# Minibinder variants against a DUF4402 domain-containing protein

The target is a DUF4402 domain-containing protein from Burkholderiaceae.

Target sequence: MTLAFSNGVITDRLQALTRAIDAGSGPGKLLIYSGARPARGAAPGGGNTLLATQLFADPSAGSVSGSTLTLQIGSSILASKTGNAAWARITDSDGNFVADLDVVASGGSGELQLAAGGSPTTQLYEGGVFSISLATLVDS

Starting binder: QPKNSRRTVTIVSELRDGEKDAEKASRIFREAEREARRLLEALGELNKPIGKPVEVEVEGRRFRAQFDKDGDLIIERVPN

Folding the sequences together gives this model.
Amino acid sequence: MTLAFSNGVITDRLQALTRAIDAGSGPGKLLIYSGARPARGAAPGGGNTLLATQLFADPSAGSVSGSTLTLQIGSSILASKTGNAAWARITDSDGNFVADLDVVASGGSGELQLAAGGSPTTQLYEGGVFSISLATLVDS
Amino acid sequence: QPKNSRRTVTIVSELRDGEKDAEKASRIFREAEREARRLLEALGELNKPIGKPVEVEVEGRRFRAQFDKDGDLIIERVPN
């Protein structure tokens, strides 16, 4: 047996993320980039192309069940550029850094999993639909 | 869970592909972006942190679009 936290502590830790996402005056953002992921929170470099900008709902916190927080996502959006997604950044509405994630084809090792009609891919196309079907944070 | 479990974020995305003519879809999208930028600029709503999006229609396809303060496009297809 290892260190175990109360449910209240677990919930508070989970909701620290959504408080940060919601800190601005509007919805937080999920920014999808191509190219090499920079150092934590560092500005994207010249090799990074922003492919899509997805809004969270405001508030971004959904239900908490055990150690899982459901993240509330805004309306589905279109990708603005063609490219292979490689990483993503979560910010509040003012663009303040909250988190960086790896983007991988479904089945890979990364936080954001992409598929097209069930087929694993990281390819986005300009004008193509980007839709999130599940967003959760687990902290046990 | 593994004994070294940490916080895990899981986001699953499905790309919907209902467009058979990708070149046409891309052209329509670019025109929608250009029109939305023009309208937002005329209304003084371009690149605002909390701006009002505009709706534009190109070749029967409706879009709702805005640009945030960093100039990043946020755009959705709107049902007819």

All structures and binding outcomes here are predicted by computation, not measured.

## Arg7Lys, Arg16Lys and Glu76Asp

So here's the deal with this triple mutant: it is predicted to bind worse than the starting design, our initial reference. On binder strand 1, Arg7 forms a salt bridge with target Asp139 and Arg16 rests on target Val129. Neither lysine holds a steady contact, suggesting that charge alone is not enough, although Asp76, now against target Ile77, may share the blame.

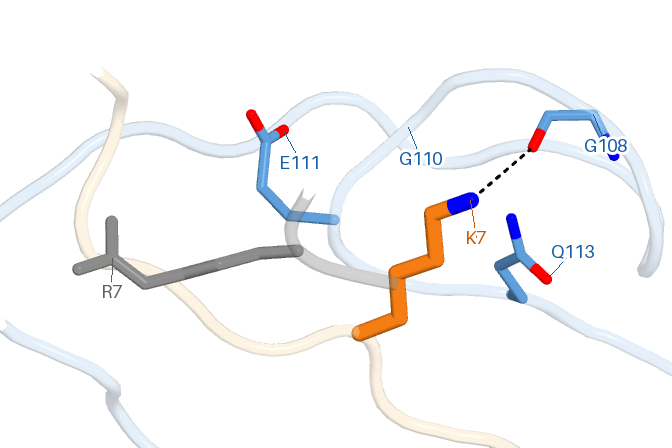
Arg7Lys near target Glu111 and Gln113, with the old binder overlaid on the new pose (old side chain gray, new orange, target blue). Each close-up shows one of several predicted models, with close polar atoms joined by dashes; some don't hold up in repeat predictions, and the text doesn't count them.

## Ile50His

Logged Ile50His: predicted affinity is maintained. This binder loop position touches target Ser25, and histidine adds a hydrogen bond to it and a contact with target Gly26. The extra contacts bring no clear benefit, so the reference stays.

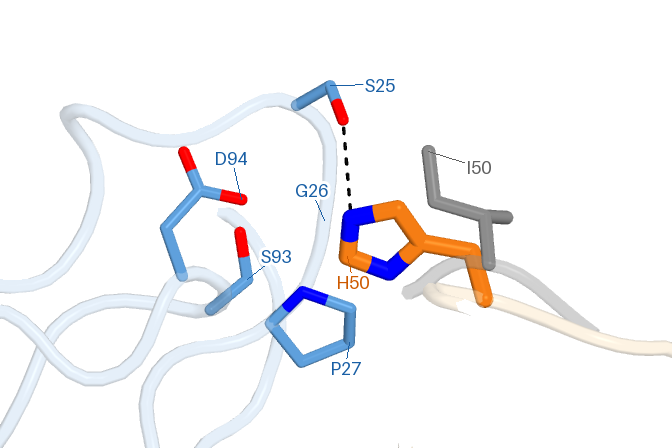
Ile50His beside target Ser25, Gly26 and Asp94.

## Glu14Arg

Upon Glu14Arg, the complex is predicted to form far less readily. Binder Glu14, on strand 1, pairs its backbone with target Ser131 while its side chain hydrogen-bonds to the backbone of target Gly117. The mutant has no reliable docked structure. Arginine probably fails because it cannot accept that bond as a carboxylate does.

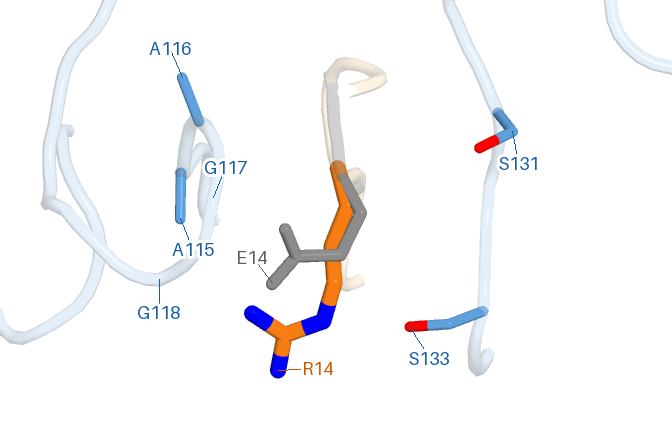
Glu14Arg beside target Gly117, Gly118 and Ser131.

## Thr8Val

Here's the deal with Thr8Val: modelled binding is about the same, and the reference stands. The backbone bond to target Val138 passes from binder position 8 to Arg7, and the one to target Thr136 from binder Thr10 to Val9. This end of strand 1 seems able to slip by a residue at little cost.

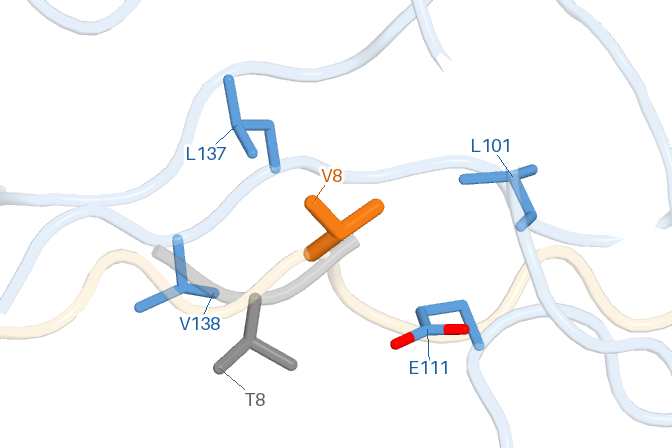
Thr8Val near target Leu137 and Val138.

## Val12Asn, Glu14Leu and Lys69Glu

Logged these three mutations: predicted affinity falls sharply. In the reference, binder Val12 lies against target Leu134 and binder Lys69 against target Asp94. The mutant cannot be placed with confidence, and each change is suspect: asparagine makes a greasy contact polar, leucine cannot hydrogen-bond through its side chain to target Gly117, and glutamate would face another acid.

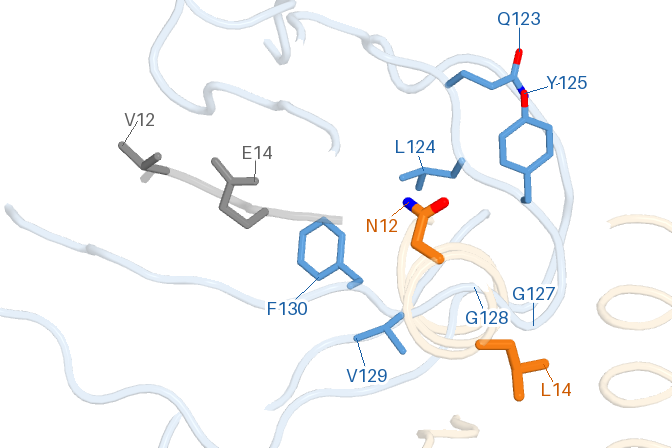
Val12Asn and Glu14Leu overlaid on the reference pose, with target Tyr125, Val129 and Phe130.

## Glu14Thr

With Glu14Thr, the complex is expected to form much less readily. Threonine keeps the backbone pairing with target Ser131 but loses the bond to target Gly117, and a few contacts shift elsewhere. Strand pairing evidently isn't sufficient here, and glutamate's reach and charge likely matter.

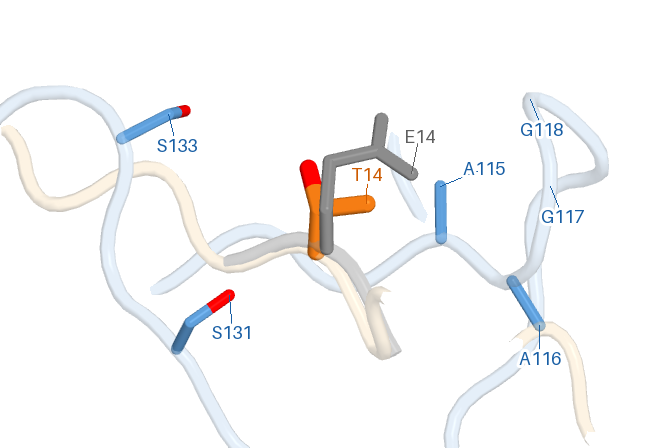
Glu14Thr with target Gly117 and Ser131.

## Arg16Thr and Phe29Gln

The deal with this pair is far worse predicted binding. Phe29, on the binder's helix, covers target Leu78, Ser80, Glu126 and Gly127, while binder Arg16 lies on target Val129. No dependable pose emerges. Losing the broad aromatic face is a plausible cause, but it can't be separated from the shortening at position 16.

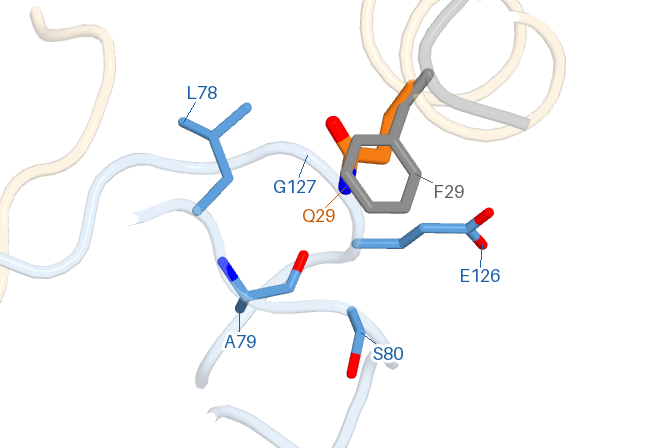
Phe29Gln overlaid on the reference pose, near target Leu78, Ser80 and Glu126.

## Arg7Tyr, Ile11Asp and Ser26His

Logged this trio: computed affinity worsens greatly. Binder Ile11 normally nestles among target Leu30, Leu112, Ile132 and Ala135, where burying an aspartate should be costly. The other mutations put the salt bridge to target Asp139 and a hydrogen bond to target Glu126 at risk. Without a trustworthy pose, the cause remains an inference.

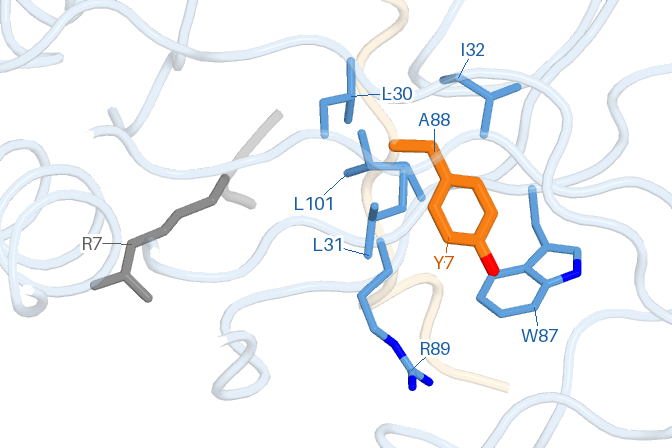
Arg7Tyr overlaid on the reference pose, with target Leu30, Trp87 and Leu101.

## Ser13Ala and Asp72Asn

Upon Ser13Ala and Asp72Asn, the modelled complex forms more readily, and this becomes the reference. Binder Ala13 keeps the backbone bonds to target Gln113 and Ala115 and touches target Ile132 as well as Phe130. A methyl group probably suits those nonpolar neighbours better than a hydroxyl. Asn72, on binder strand 4, still meets target Leu50 and may also contribute.

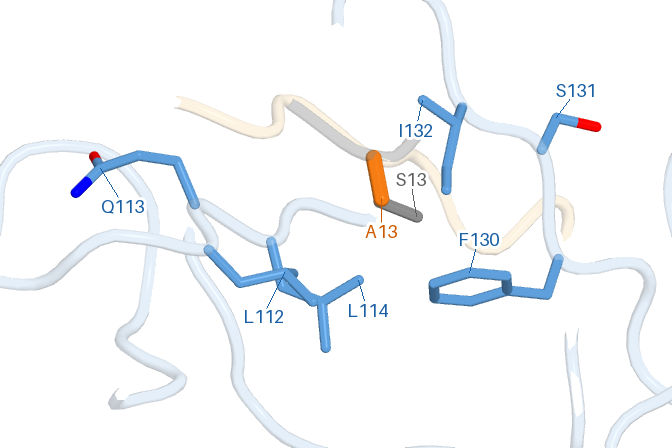
Ser13Ala beside target Phe130 and Ile132.

## Ile11His and Ile74Gln

Here's the deal with this double mutant: it is predicted to bind far worse. Binder Ile11 contacts target Leu112 and Ile132, and Ile74, on strand 4, contacts target Thr53 and Leu55. Both replacements bring polar groups to largely hydrophobic patches, which may be why no convincing complex appears.

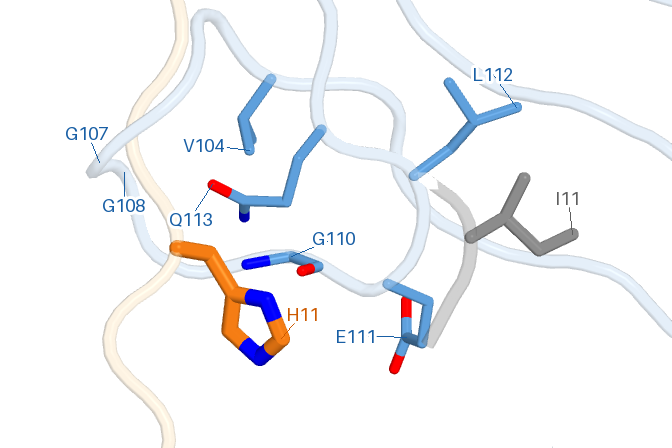
Ile11His overlaid on the reference pose, near target Glu111, Leu112 and Gln113.

## Glu19Ala

Logged Glu19Ala: predicted affinity improves, and the mutation joins the reference. Glutamate in this binder loop only grazes target Tyr125, whereas alanine settles against it. This mutation earns the credit alone, probably because a small nonpolar group can approach the ring without the cost of stripping water from a charge.

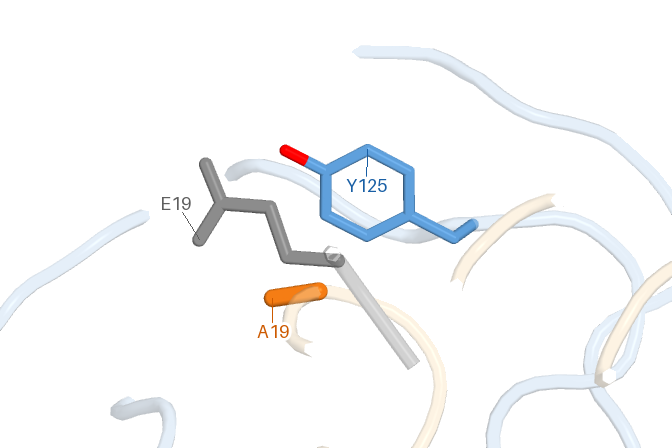
Glu19Ala next to target Tyr125.

## Ala25Tyr, Ile75His and Arg77Tyr

With these three mutations, the complex is predicted to form less readily. Ala25, on the binder's helix, sits against target Gly127, which tyrosine only brushes, perhaps for lack of room. On strand 4, His75 and Tyr77 keep their backbone bonds to target Leu78 and Ser76. Tyr77 even adds a contact with target Val129, but that does not rescue the mutant.

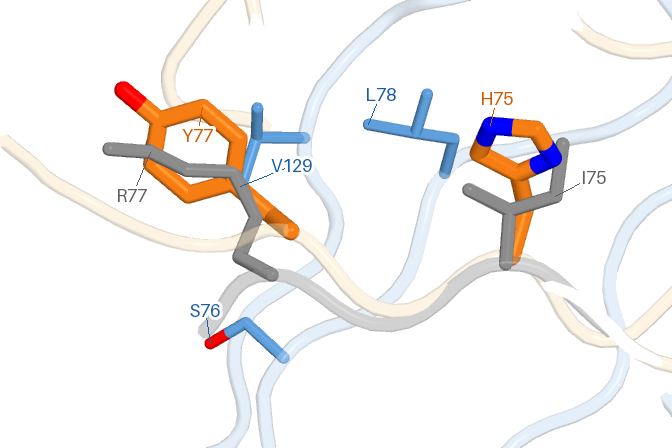
Arg77Tyr and Ile75His with target Ser76, Leu78 and Val129.

## Glu14Arg and Glu35Ala

The deal here is much weaker predicted binding. The pose is uncertain, but binder Glu35 is a helix residue with no stable target contact to lose. Glu14Arg causes a large drop by itself, so it is the likely culprit.

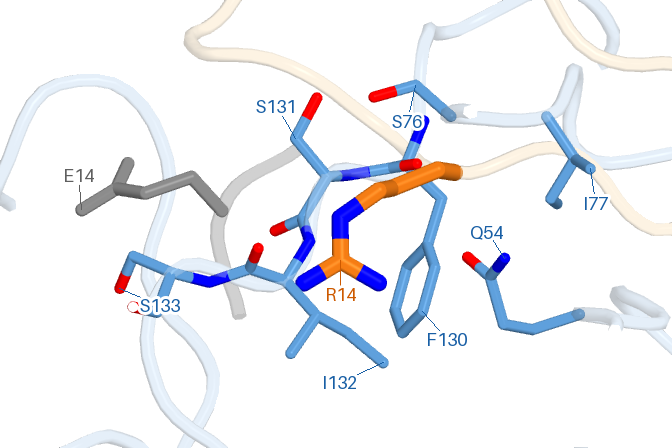
Glu14Arg overlaid on the reference pose, with target Phe130, Ser131 and Ser133.

## Arg6Val, Ala13Thr and Arg61Ala

Logged this set: expected affinity drops steeply. Binder Thr13 loses alanine's backbone bonds and its packing against target Phe130 and Ile132, suggesting that a branched side chain fits poorly. Binder Val6 trades a backbone bond to target Ser140 for contact with target Leu137, and neighbouring Arg7 loses its salt bridge. Binder position 61 has no lasting contact either way.

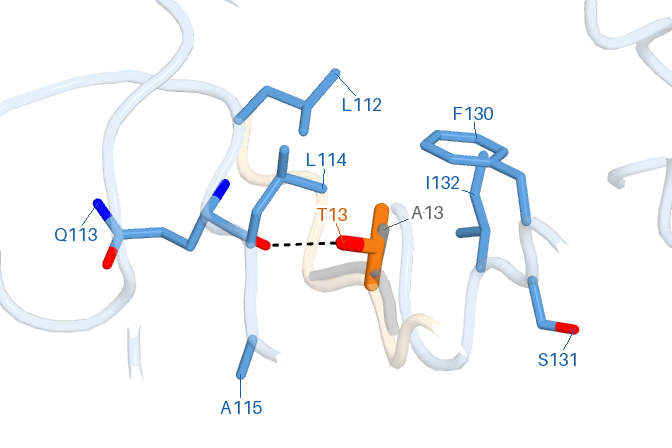
Ala13Thr among target Gln113, Ala115, Phe130 and Ile132.

## Arg7Leu, Ala13Glu and Lys69Asn

Upon these mutations, the modelled complex forms less readily. The binder shifts: its Glu13 pairs with target Ala115 and Gly117, and strand 1 loses backbone bonds to target Thr136 and Val138. A long, charged residue at position 13 may force this rearrangement. Binder Leu7 finds target Leu101 and Leu137, and Asn69 bonds to target Lys29, without making up the loss.

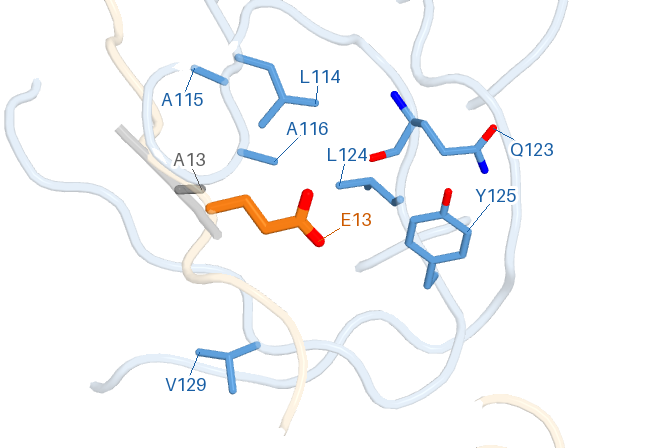
Ala13Glu near target Leu114, Ala115 and Leu124, with the old binder overlaid on the new pose.

## Ala25Arg, Phe63Arg and Asp70Tyr

So here's the deal with this combination: predicted binding is worse. Binder Arg25 gains a hydrogen bond to the backbone of target Gly127. However, Arg63 on strand 3 largely gives up phenylalanine's contact with target Leu78, and loop residue Tyr70 swaps a salt bridge with target Lys29 for a bond to the backbone of target Asp94. The losses appear to outweigh the gains.

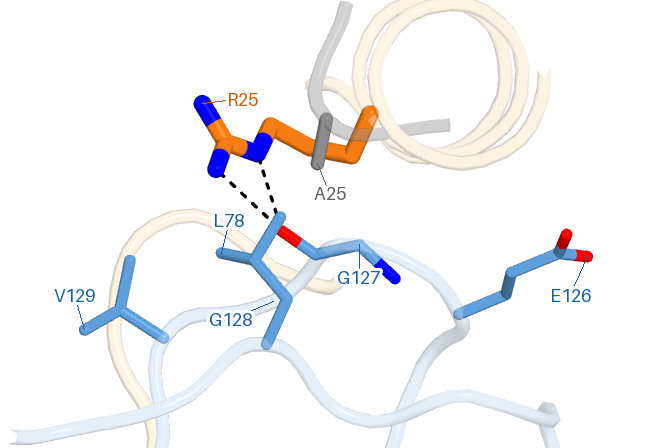
Ala25Arg near target Glu126 and Gly127.

## Val9Leu, Ile50His and Leu73Pro

Logged these three: predicted affinity improves, and all enter the reference. Binder His50 hydrogen-bonds to both Ser25 and Asp94 of the target. Leu9 only skims target residues around Leu101, Pro73 hardly reaches target Ser80, and binder Asp68 loses its salt bridge to target Lys29. Since Ile50His alone is neutral in the starting design, the contacts don't fully explain the gain.

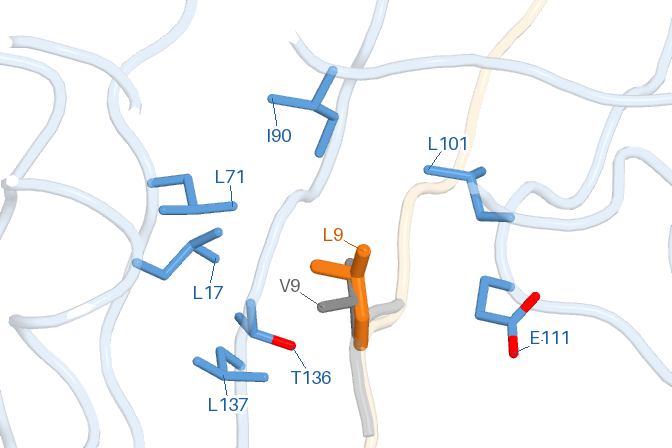
Val9Leu near target Leu71, Ile90, Leu101 and Leu137.

## Arg7Val, Asn72Asp and Glu76Asp

With this trio, the complex is expected to form far less readily. Binder Val7 touches target Leu137 and Asp139 but cannot form the salt bridge. On strand 4, Asp72 still meets target Leu50, the shorter Asp76 lets go of target Ser75, and Arg77 loses its backbone bond to target Ser76. The damage may be spread over both strands.

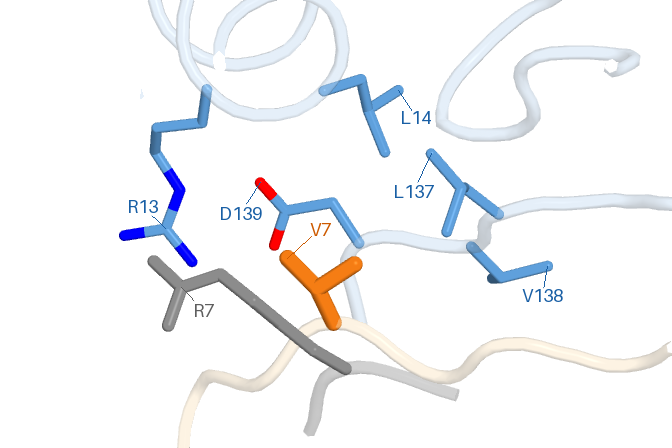
Arg7Val beside target Arg13, Leu137 and Asp139.

## Thr8Leu and Ile74Met

The deal with Thr8Leu and Ile74Met is weaker predicted binding. Binder Leu8 keeps the backbone bond to target Val138, and Met74 still meets target Thr53 and Leu55, so the local contacts offer no explanation. Farther away, binder Leu15 changes partners and His50 loses its bond to target Asp94.

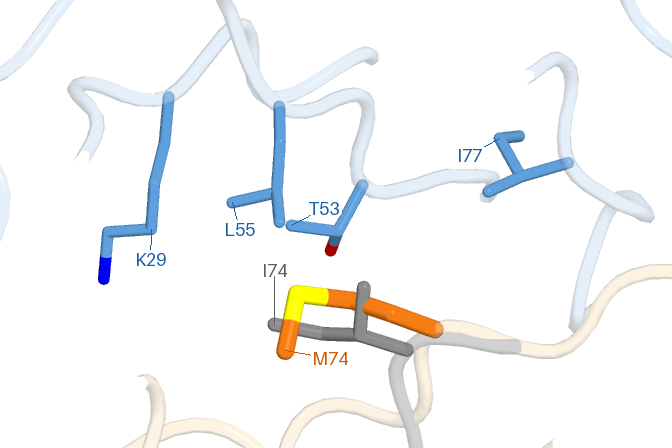
Ile74Met with target Thr53 and Leu55.

## What the predictions favor

The best design carries Val9Leu, Ser13Ala, Glu19Ala, Ile50His, Asp72Asn and Leu73Pro. Its interface is confidently modelled, and it is predicted to bind far better than the start.

Final binder: QPKNSRRTLTIVAELRDGAKDAEKASRIFREAEREARRLLEALGELNKPHGKPVEVEVEGRRFRAQFDKDGNPIIERVPN

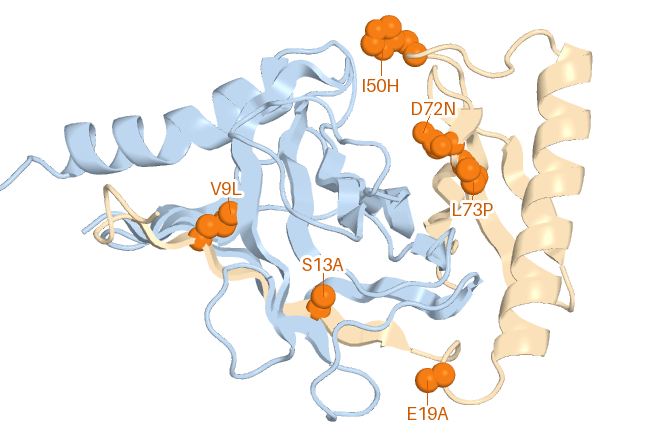
The final complex, with the target pale blue, the binder pale orange and side chains that differ from the start as orange spheres.

The predictions favor a binder whose strand 1 pairs with target backbone on both sides. Along that strand, they prefer hydrophobic Ile11, small Ala13, and Glu14 reaching the backbone at target Gly117. In the following loop, Ala19 suits target Tyr125. The preferences at binder positions 14 and 19 are the best supported, because single mutants isolate them.

Evidence from combined mutations also favors keeping binder Arg7 opposite target Asp139, Phe29 and Phe63 against target Leu78, Ile74 against target Thr53 and Leu55, and Glu76 alongside target Ser75 and Ile77. Binder positions 8 and 50 tolerate some change.

The models argue against replacing binder Glu14, enlarging position 13, or putting polar groups at hydrophobic positions 11, 29, 63 and 74. A new contact elsewhere is no assurance of better predicted binding if these interactions are lost.